Interviewer: The target is small ribosomal subunit protein bS16 from Anaeromyxobacter dehalogenans.

Target sequence: MAVVLRLSRAGTHKAPFYHVVATDSRNARDGKYLEDVGIYDPTKRPERIELKVERIEHWLKAGAKPSQTVAMILKRAAKAAAPAAPKA

Starting minibinder: DNPYDTGEERRISRRDRREAGDMSAREMIATARRIIRAARREGTSEAADTDRLVARILFRLVEIEANQ

Modelled complex:
């Protein structure tokens, strides 16, 4: 069994809204999952990323593999959390 | 109604790589270090604890990508 972090669609077809979920890689993409660890709402300006960082860190530490899209979301969230590069 | 069946995630991932410029391992480490230093200046708080976890996530991603 391999755990992955991936997106799972929740909203309506006109208003896409995604959960970041921890799930067994053998499960159907929009089926059963182990834990909801965040949300990604691309319809907002700026896009809304709300992550349960303690849960995500837990799963990654346990060996979970993030999908490419989840990895990009995590990098965006981390960049937004970082202080700006040194300034005057 | 299932965006995964249309290949939409693959298209999003390809575009995001181009637009984000993909953070290199060096950029991820540098970003994590900036987060940690800022959290130290803030002392102990929920926000500082959250920031430390974000930094750990970046270090873990560096590790995962190095093993690919």
């Amino acid at each position: 069994m391999a755990v992955v972090l991936r997106l799972s669609r929740a909203g309506t077809h006109k208003a896409p809204f995604y959960h970041v979920v921890a799930t067994d890689s053998r499960n159907a993409r929009d089926g059963k999952y182990l834990e909801d660890v965040g949300i990604y709402d691309p319809t907002k300006r700026p896009e809304r990323i709300e992550l349960k960082v303690e849960r995500i860190e837990h799963w990654l530490k346990a060996g979970a593999k993030p999908s490419q899209t989840v990895a990009m979301i995590l990098k965006r969230a981390a960049k937004a959390a970082a202080p700006a590069a040194p300034k005057a | 109604d299932n965006p995964y069946d249309t290949g939409e995630e693959r298209r999003i991932s390809r575009r995001d790589r181009r637009e984000a410029g993909d953070m290199s391992a060096r950029e991820m480490i540098a970003t994590a270090r900036r987060i940690i230093r800022a959290a130290r200046r803030e002392g102990t708080s929920e926000a500082a604890d959250t920031d430390r976890l974000v930094a750990r996530i970046l270090f873990r991603l560096v590790e995962i990508e190095a093993n690919q």

Designer: Every structure here, and every gain, loss or tie, is computed rather than measured.

Interviewer: The first step changes the binder's aspartate 16 to glutamate, in helix 1. What happens?

Designer: Predicted affinity is about the same, so the starting design remains the parent, the best so far. Both side chains form a salt bridge with target Arg76. The longer glutamate also reaches the target's Tyr40 and Met72, but lies near its Glu47, where repulsion may cancel the gain.

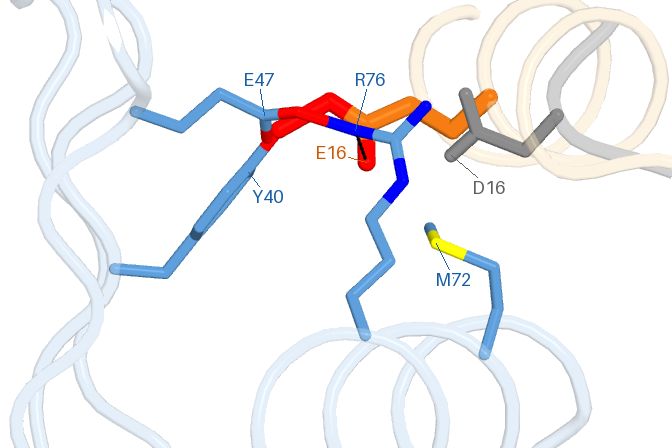
Aspartate 16 (gray) to glutamate (orange), with target Tyr40, Glu47, Met72 and Arg76 in blue. Here and below, any dashes link polar atoms that lie close in one sampled model; a bond that most other predictions lack is treated as absent in the text.

Interviewer: And glutamate 9 to serine, in the same helix?

Designer: Predicted binding holds level, and the parent stays. Glu9 only grazes target Leu7, Ser67 and Thr69, so there is probably little to lose. Serine makes no lasting contact, and the binder shifts on the target.

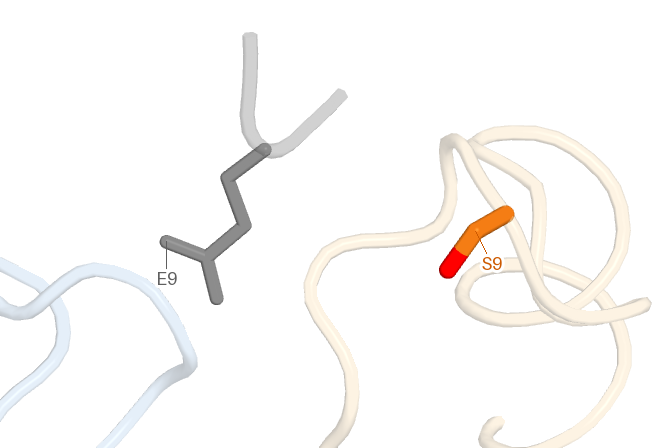
Glutamate 9 to serine, with the old binder overlaid on the new pose.

Interviewer: What about serine 13 to histidine, one turn along?

Designer: It ties in predicted affinity and is not kept. Histidine preserves serine's hydrogen bond to target Gln68 and also rests against it. Its neighbours gain some packing, but binder Asp16 nears target Glu47, perhaps offsetting that.

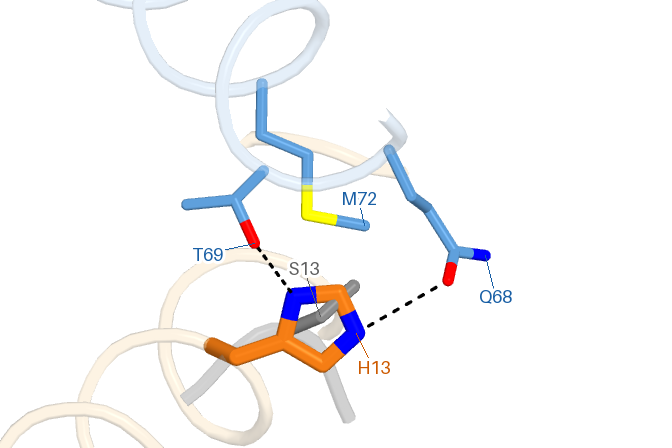
Serine 13 to histidine, with target Gln68, Thr69 and Met72.

Interviewer: Aspartate 1 to glutamine, in the binder's opening loop?

Designer: The prediction is essentially unchanged, so Asp1 stays. Neither residue holds on to the target, and a new contact between binder Ala20 and target Arg76 brings no evident benefit.

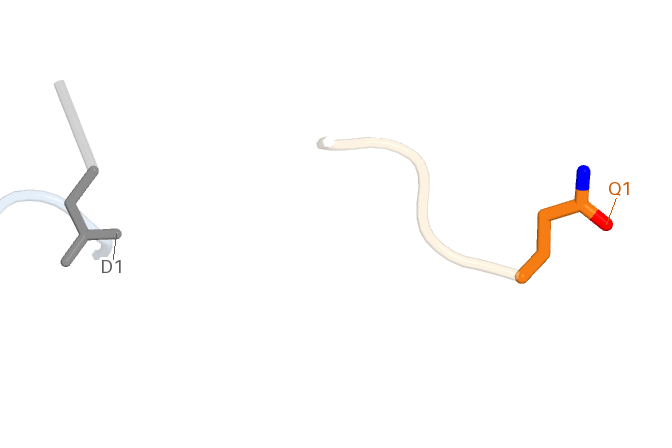
Aspartate 1 to glutamine, with the old binder overlaid on the new pose.

Interviewer: How does proline 3 to leucine fare in that loop?

Designer: Predicted affinity hardly moves, and the parent stands. Proline brushes target Arg9 and leucine brushes target Arg6, so the larger hydrophobic side chain apparently finds nowhere to settle.

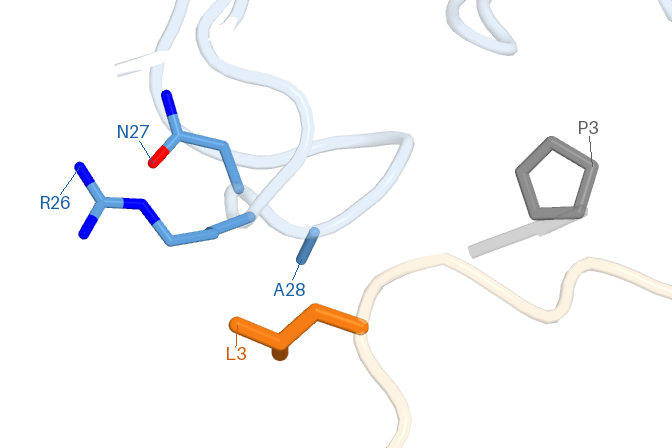
Proline 3 to leucine, overlaid on the new pose, with target Arg26, Asn27 and Ala28.

Interviewer: Back in helix 1, what does glutamate 9 to asparagine do?

Designer: It is predicted to be neutral and is left behind. The pose moves, and glutamate's faint contacts give way to an equally faint one with target Glu47. As with serine, this parent seems to depend little on position 9.

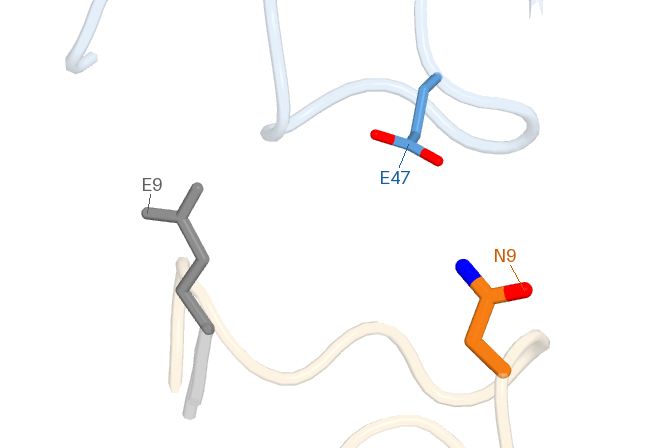
Glutamate 9 to asparagine, overlaid on the new pose, with target Glu47.

Interviewer: And leucine 61 to tyrosine, in helix 3?

Designer: That is predicted to impair binding severely, so leucine stays. Leu61 sits against Leu74 and Lys75 on a target helix. With tyrosine, the binder cannot be placed reliably. A bulky ring with a polar tip may fit poorly here, but there are no trustworthy contacts to confirm it.

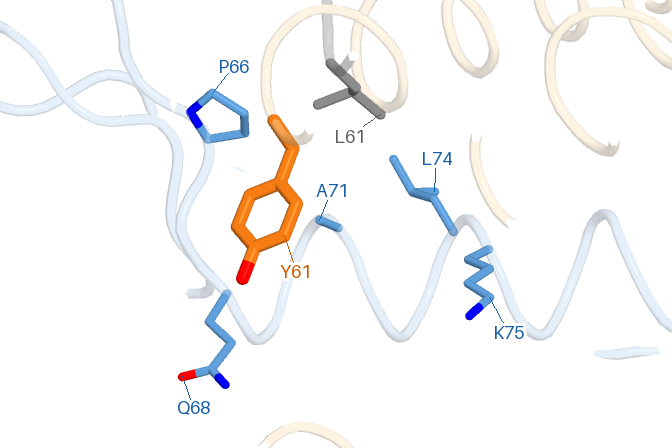
Leucine 61 to tyrosine, with target Pro66, Gln68, Ala71, Leu74 and Lys75.

Interviewer: What about isoleucine 12 to valine, in helix 1?

Designer: Predicted binding is much the same, and the change is dropped. Isoleucine only skims target Thr69, and the shorter valine loses that touch at no apparent cost.

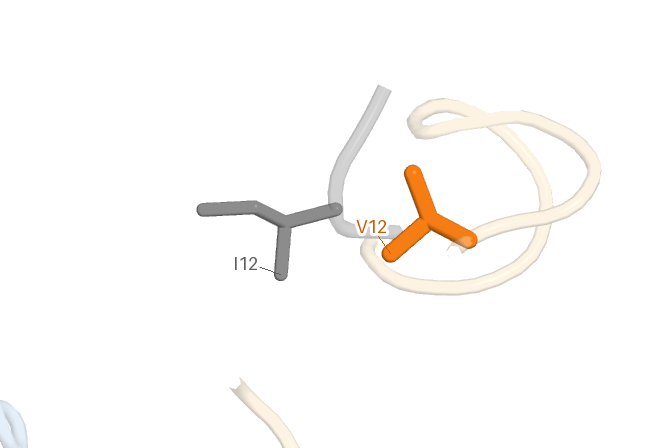
Isoleucine 12 to valine, with the old binder overlaid on the new pose.

Interviewer: Asparagine 2 to leucine, in the opening loop?

Designer: This step makes no real difference to predicted affinity, so the starting design is still the parent. Neither side chain engages the target steadily.

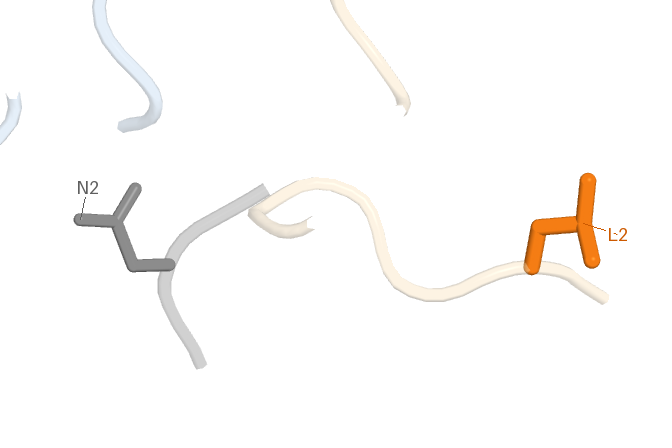
Asparagine 2 to leucine, with the old binder overlaid on the new pose.

Interviewer: What does aspartate 16 to methionine do in helix 1?

Designer: Predicted affinity is higher, and this becomes the parent. Methionine gives up the salt bridge but lies against target Met72, Ile73 and Arg76, with a backbone hydrogen bond to that arginine. Glutamate also reaches Met72 without helping, which suggests this patch prefers a long, nonpolar side chain that avoids repelling target Glu47.

The binder's opening residues may contribute too: Tyr4 meets target Val4, Thr6 meets target Arg29, and Asp5 hydrogen-bonds to the backbone of target Gln68.

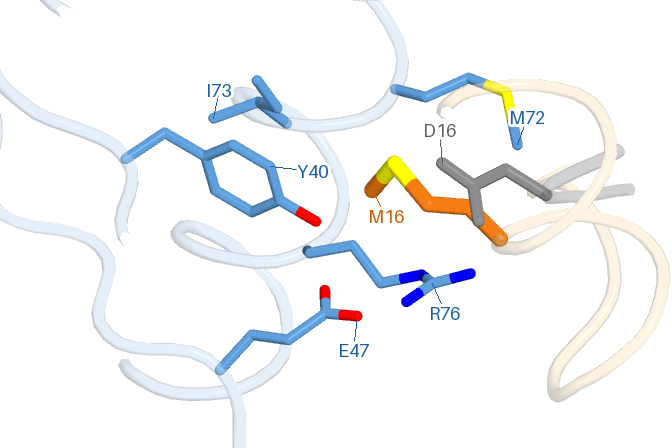
Aspartate 16 to methionine, with target Tyr40, Glu47, Met72, Ile73 and Arg76.

Interviewer: On that parent, how does leucine 61 to phenylalanine fare?

Designer: It lowers predicted affinity and is not kept. The ring retains leucine's contacts with target Leu74 and Lys75 and adds Leu60, Pro66 and Ala71, but binder Ile57 loses touch with target Leu74. The extra bulk seems to disturb neighbouring packing, so touching more residues need not mean a better fit.

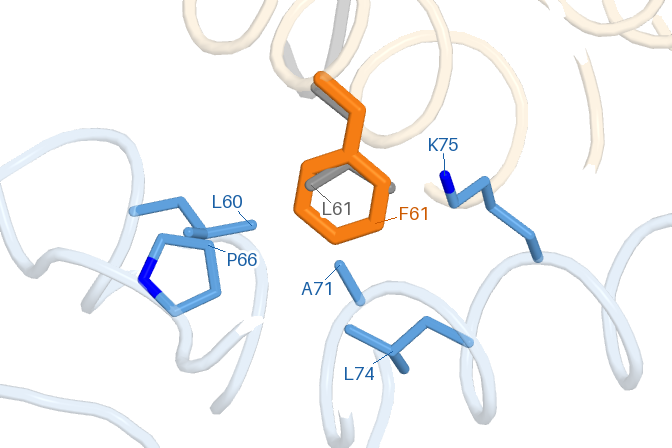
Leucine 61 to phenylalanine, with target Leu60, Pro66, Ala71, Leu74 and Lys75.

Interviewer: And leucine 61 to tyrosine, now alongside Met16?

Designer: Predicted affinity is far lower, and Leu61 remains. Tyrosine touches target Pro66, Ala71 and Lys75, but neither it nor binder Ile57 holds target Leu74. Ile57 gains target Val53, yet binder Ile64 leaves target Pro66, and binder Glu8 loses its salt bridge to target Arg9. Both rings appear too large, and a hydroxyl in nonpolar surroundings may add a further penalty.

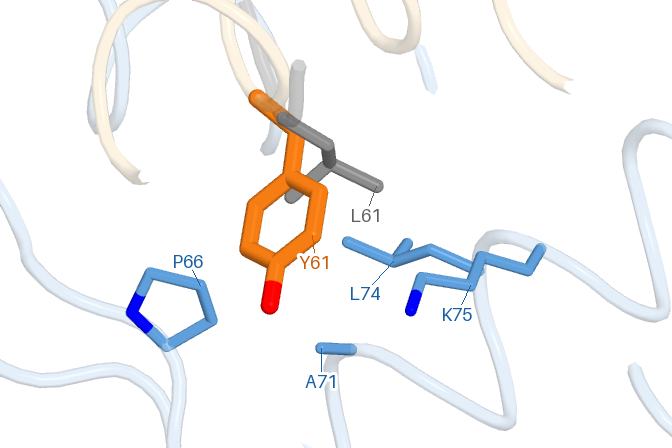
Leucine 61 to tyrosine, with target Pro66, Ala71, Leu74 and Lys75.

Interviewer: What about methionine 23 to arginine, in the loop between helices 1 and 2?

Designer: The change is predicted to impair binding greatly, so the parent stays. Both side chains lie along target Lys75, but arginine brings a positive charge close to target Lys79, making repulsion a likely cause. The binder's Tyr4 and Asp5 also lose their contacts with target Val4 and Gln68.

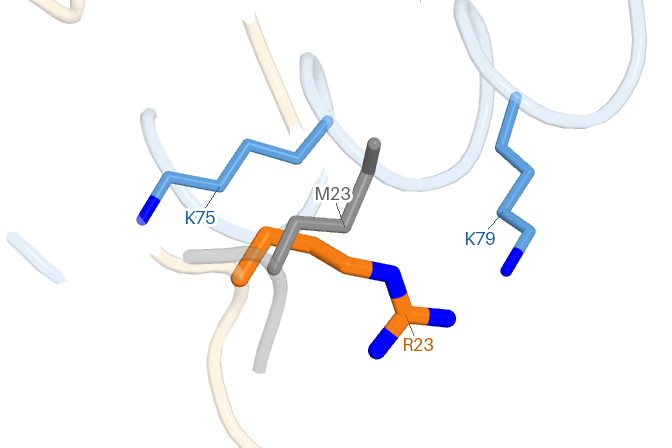
Methionine 23 to arginine, with target Lys75 and Lys79.

Interviewer: Tyrosine 4 to methionine, in the opening loop?

Designer: This is predicted to improve binding, and it joins Met16 in the new parent. Tyrosine rests on target Val4 and Ser25, whereas methionine settles against Leu7, Arg9 and Tyr18 on the target's strands. Its flexible, nonpolar chain may fit there well enough to outweigh the losses: binder Asp5 releases target Gln68, and binder Thr6 and Glu8 release target Arg29.

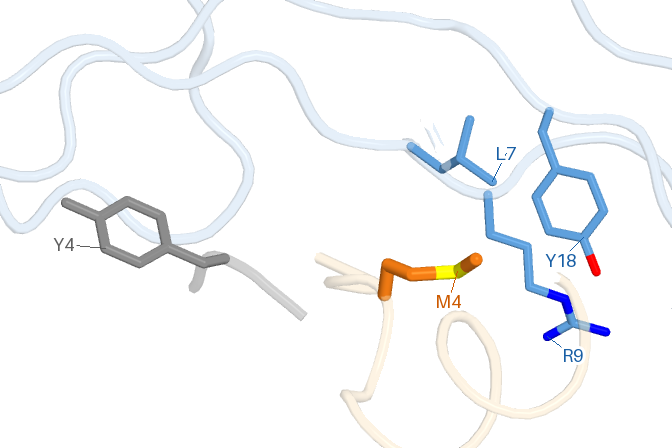
Tyrosine 4 to methionine, overlaid on the new pose, with target Leu7, Arg9 and Tyr18.

Interviewer: What does arginine 34 to tryptophan do in helix 2?

Designer: Predicted affinity is much lower, so arginine is retained. In the parent, Arg34 leans on Ala85 in the target's tail. Tryptophan yields no dependable model of the complex, and that modest contact does not explain so large a drop.

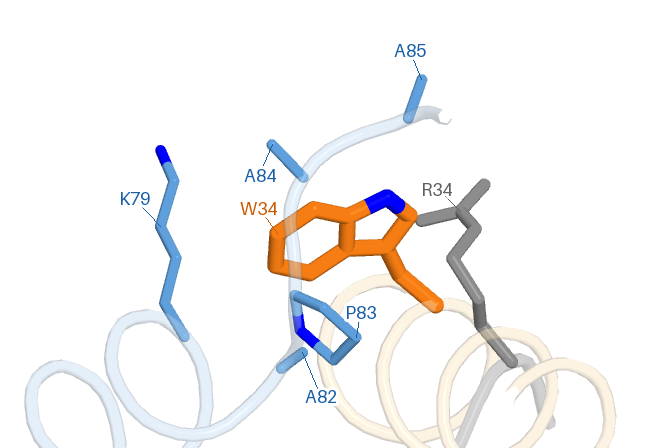
Arginine 34 to tryptophan, with target Lys79, Ala82, Pro83, Ala84 and Ala85.

Interviewer: And next door, isoleucine 35 to leucine?

Designer: Predicted binding is comparable, and the parent stands. Leucine keeps the contact with target Ala82 and adds Ala81, while binder Glu9 and Ile57 gain contacts elsewhere. These small alanines seem to accept either shape.

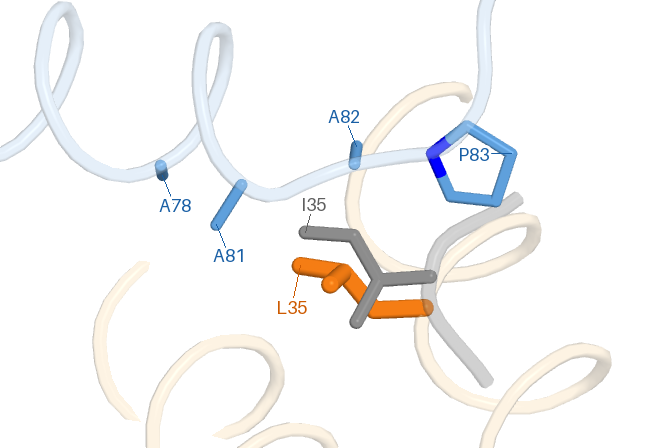
Isoleucine 35 to leucine, with target Ala78, Ala81, Ala82 and Pro83.

Interviewer: How about valine 54 to leucine, in helix 3?

Designer: Predicted affinity stays level, so valine remains. Both residues sit against target Val53 and Ala78. Gains elsewhere, such as binder Leu58 reaching target Lys75, may be balanced by binder Met4 leaving target Leu7 and Tyr18, and binder Arg60 losing its packing against target Leu60.

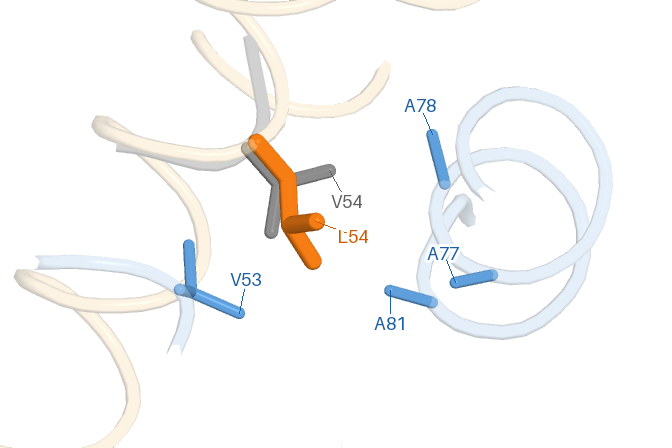
Valine 54 to leucine, with target Val53, Ala77, Ala78 and Ala81.

Interviewer: Which design comes out best overall?

Designer: The one carrying aspartate 16 to methionine and tyrosine 4 to methionine. Its predicted affinity is far higher than the starting design's, and its interface is modelled with confidence.

Its sequence: DNPMDTGEERRISRRMRREAGDMSAREMIATARRIIRAARREGTSEAADTDRLVARILFRLVEIEANQ

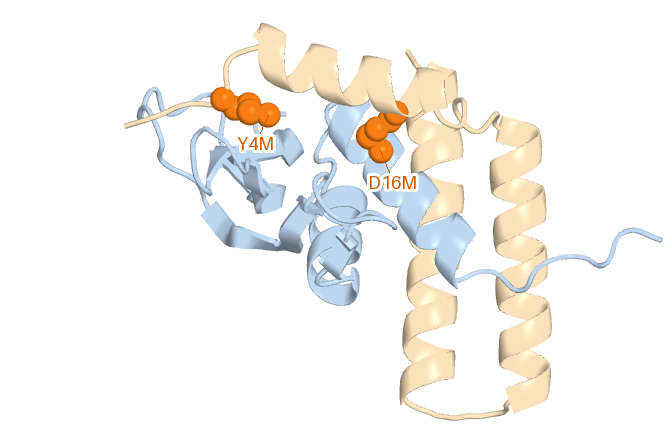
The whole complex, with the target pale blue, the binder pale orange, and binder Met4 and Met16 as orange spheres.

Interviewer: So what does this target want from a binder?

Designer: The predictions favor an aliphatic face on helix 3, where Leu53, Val54, Ile57, Leu58, Leu61 and Ile64 cover the target surface around Val53, Leu60, Pro66, Leu74 and Ala78. Leucine does best of the residues tried at 61, and is also tolerated at 35 and 54. They favor methionine at binder position 16, against target Met72, Ile73 and Arg76, and at position 4, against the strands. Around this packing, the binder's Glu8 pairs with target Arg9, its Glu19 with target Arg45, and its Asp22 and Glu65 with target Lys75, though no step tests these salt bridges directly.

The predictions disfavor aromatic rings at binder position 61, tryptophan in place of Arg34, and arginine at 23, where uncharged methionine better suits the target's nearby lysines. Changes at positions that scarcely reach the target tend to leave predicted affinity where it is.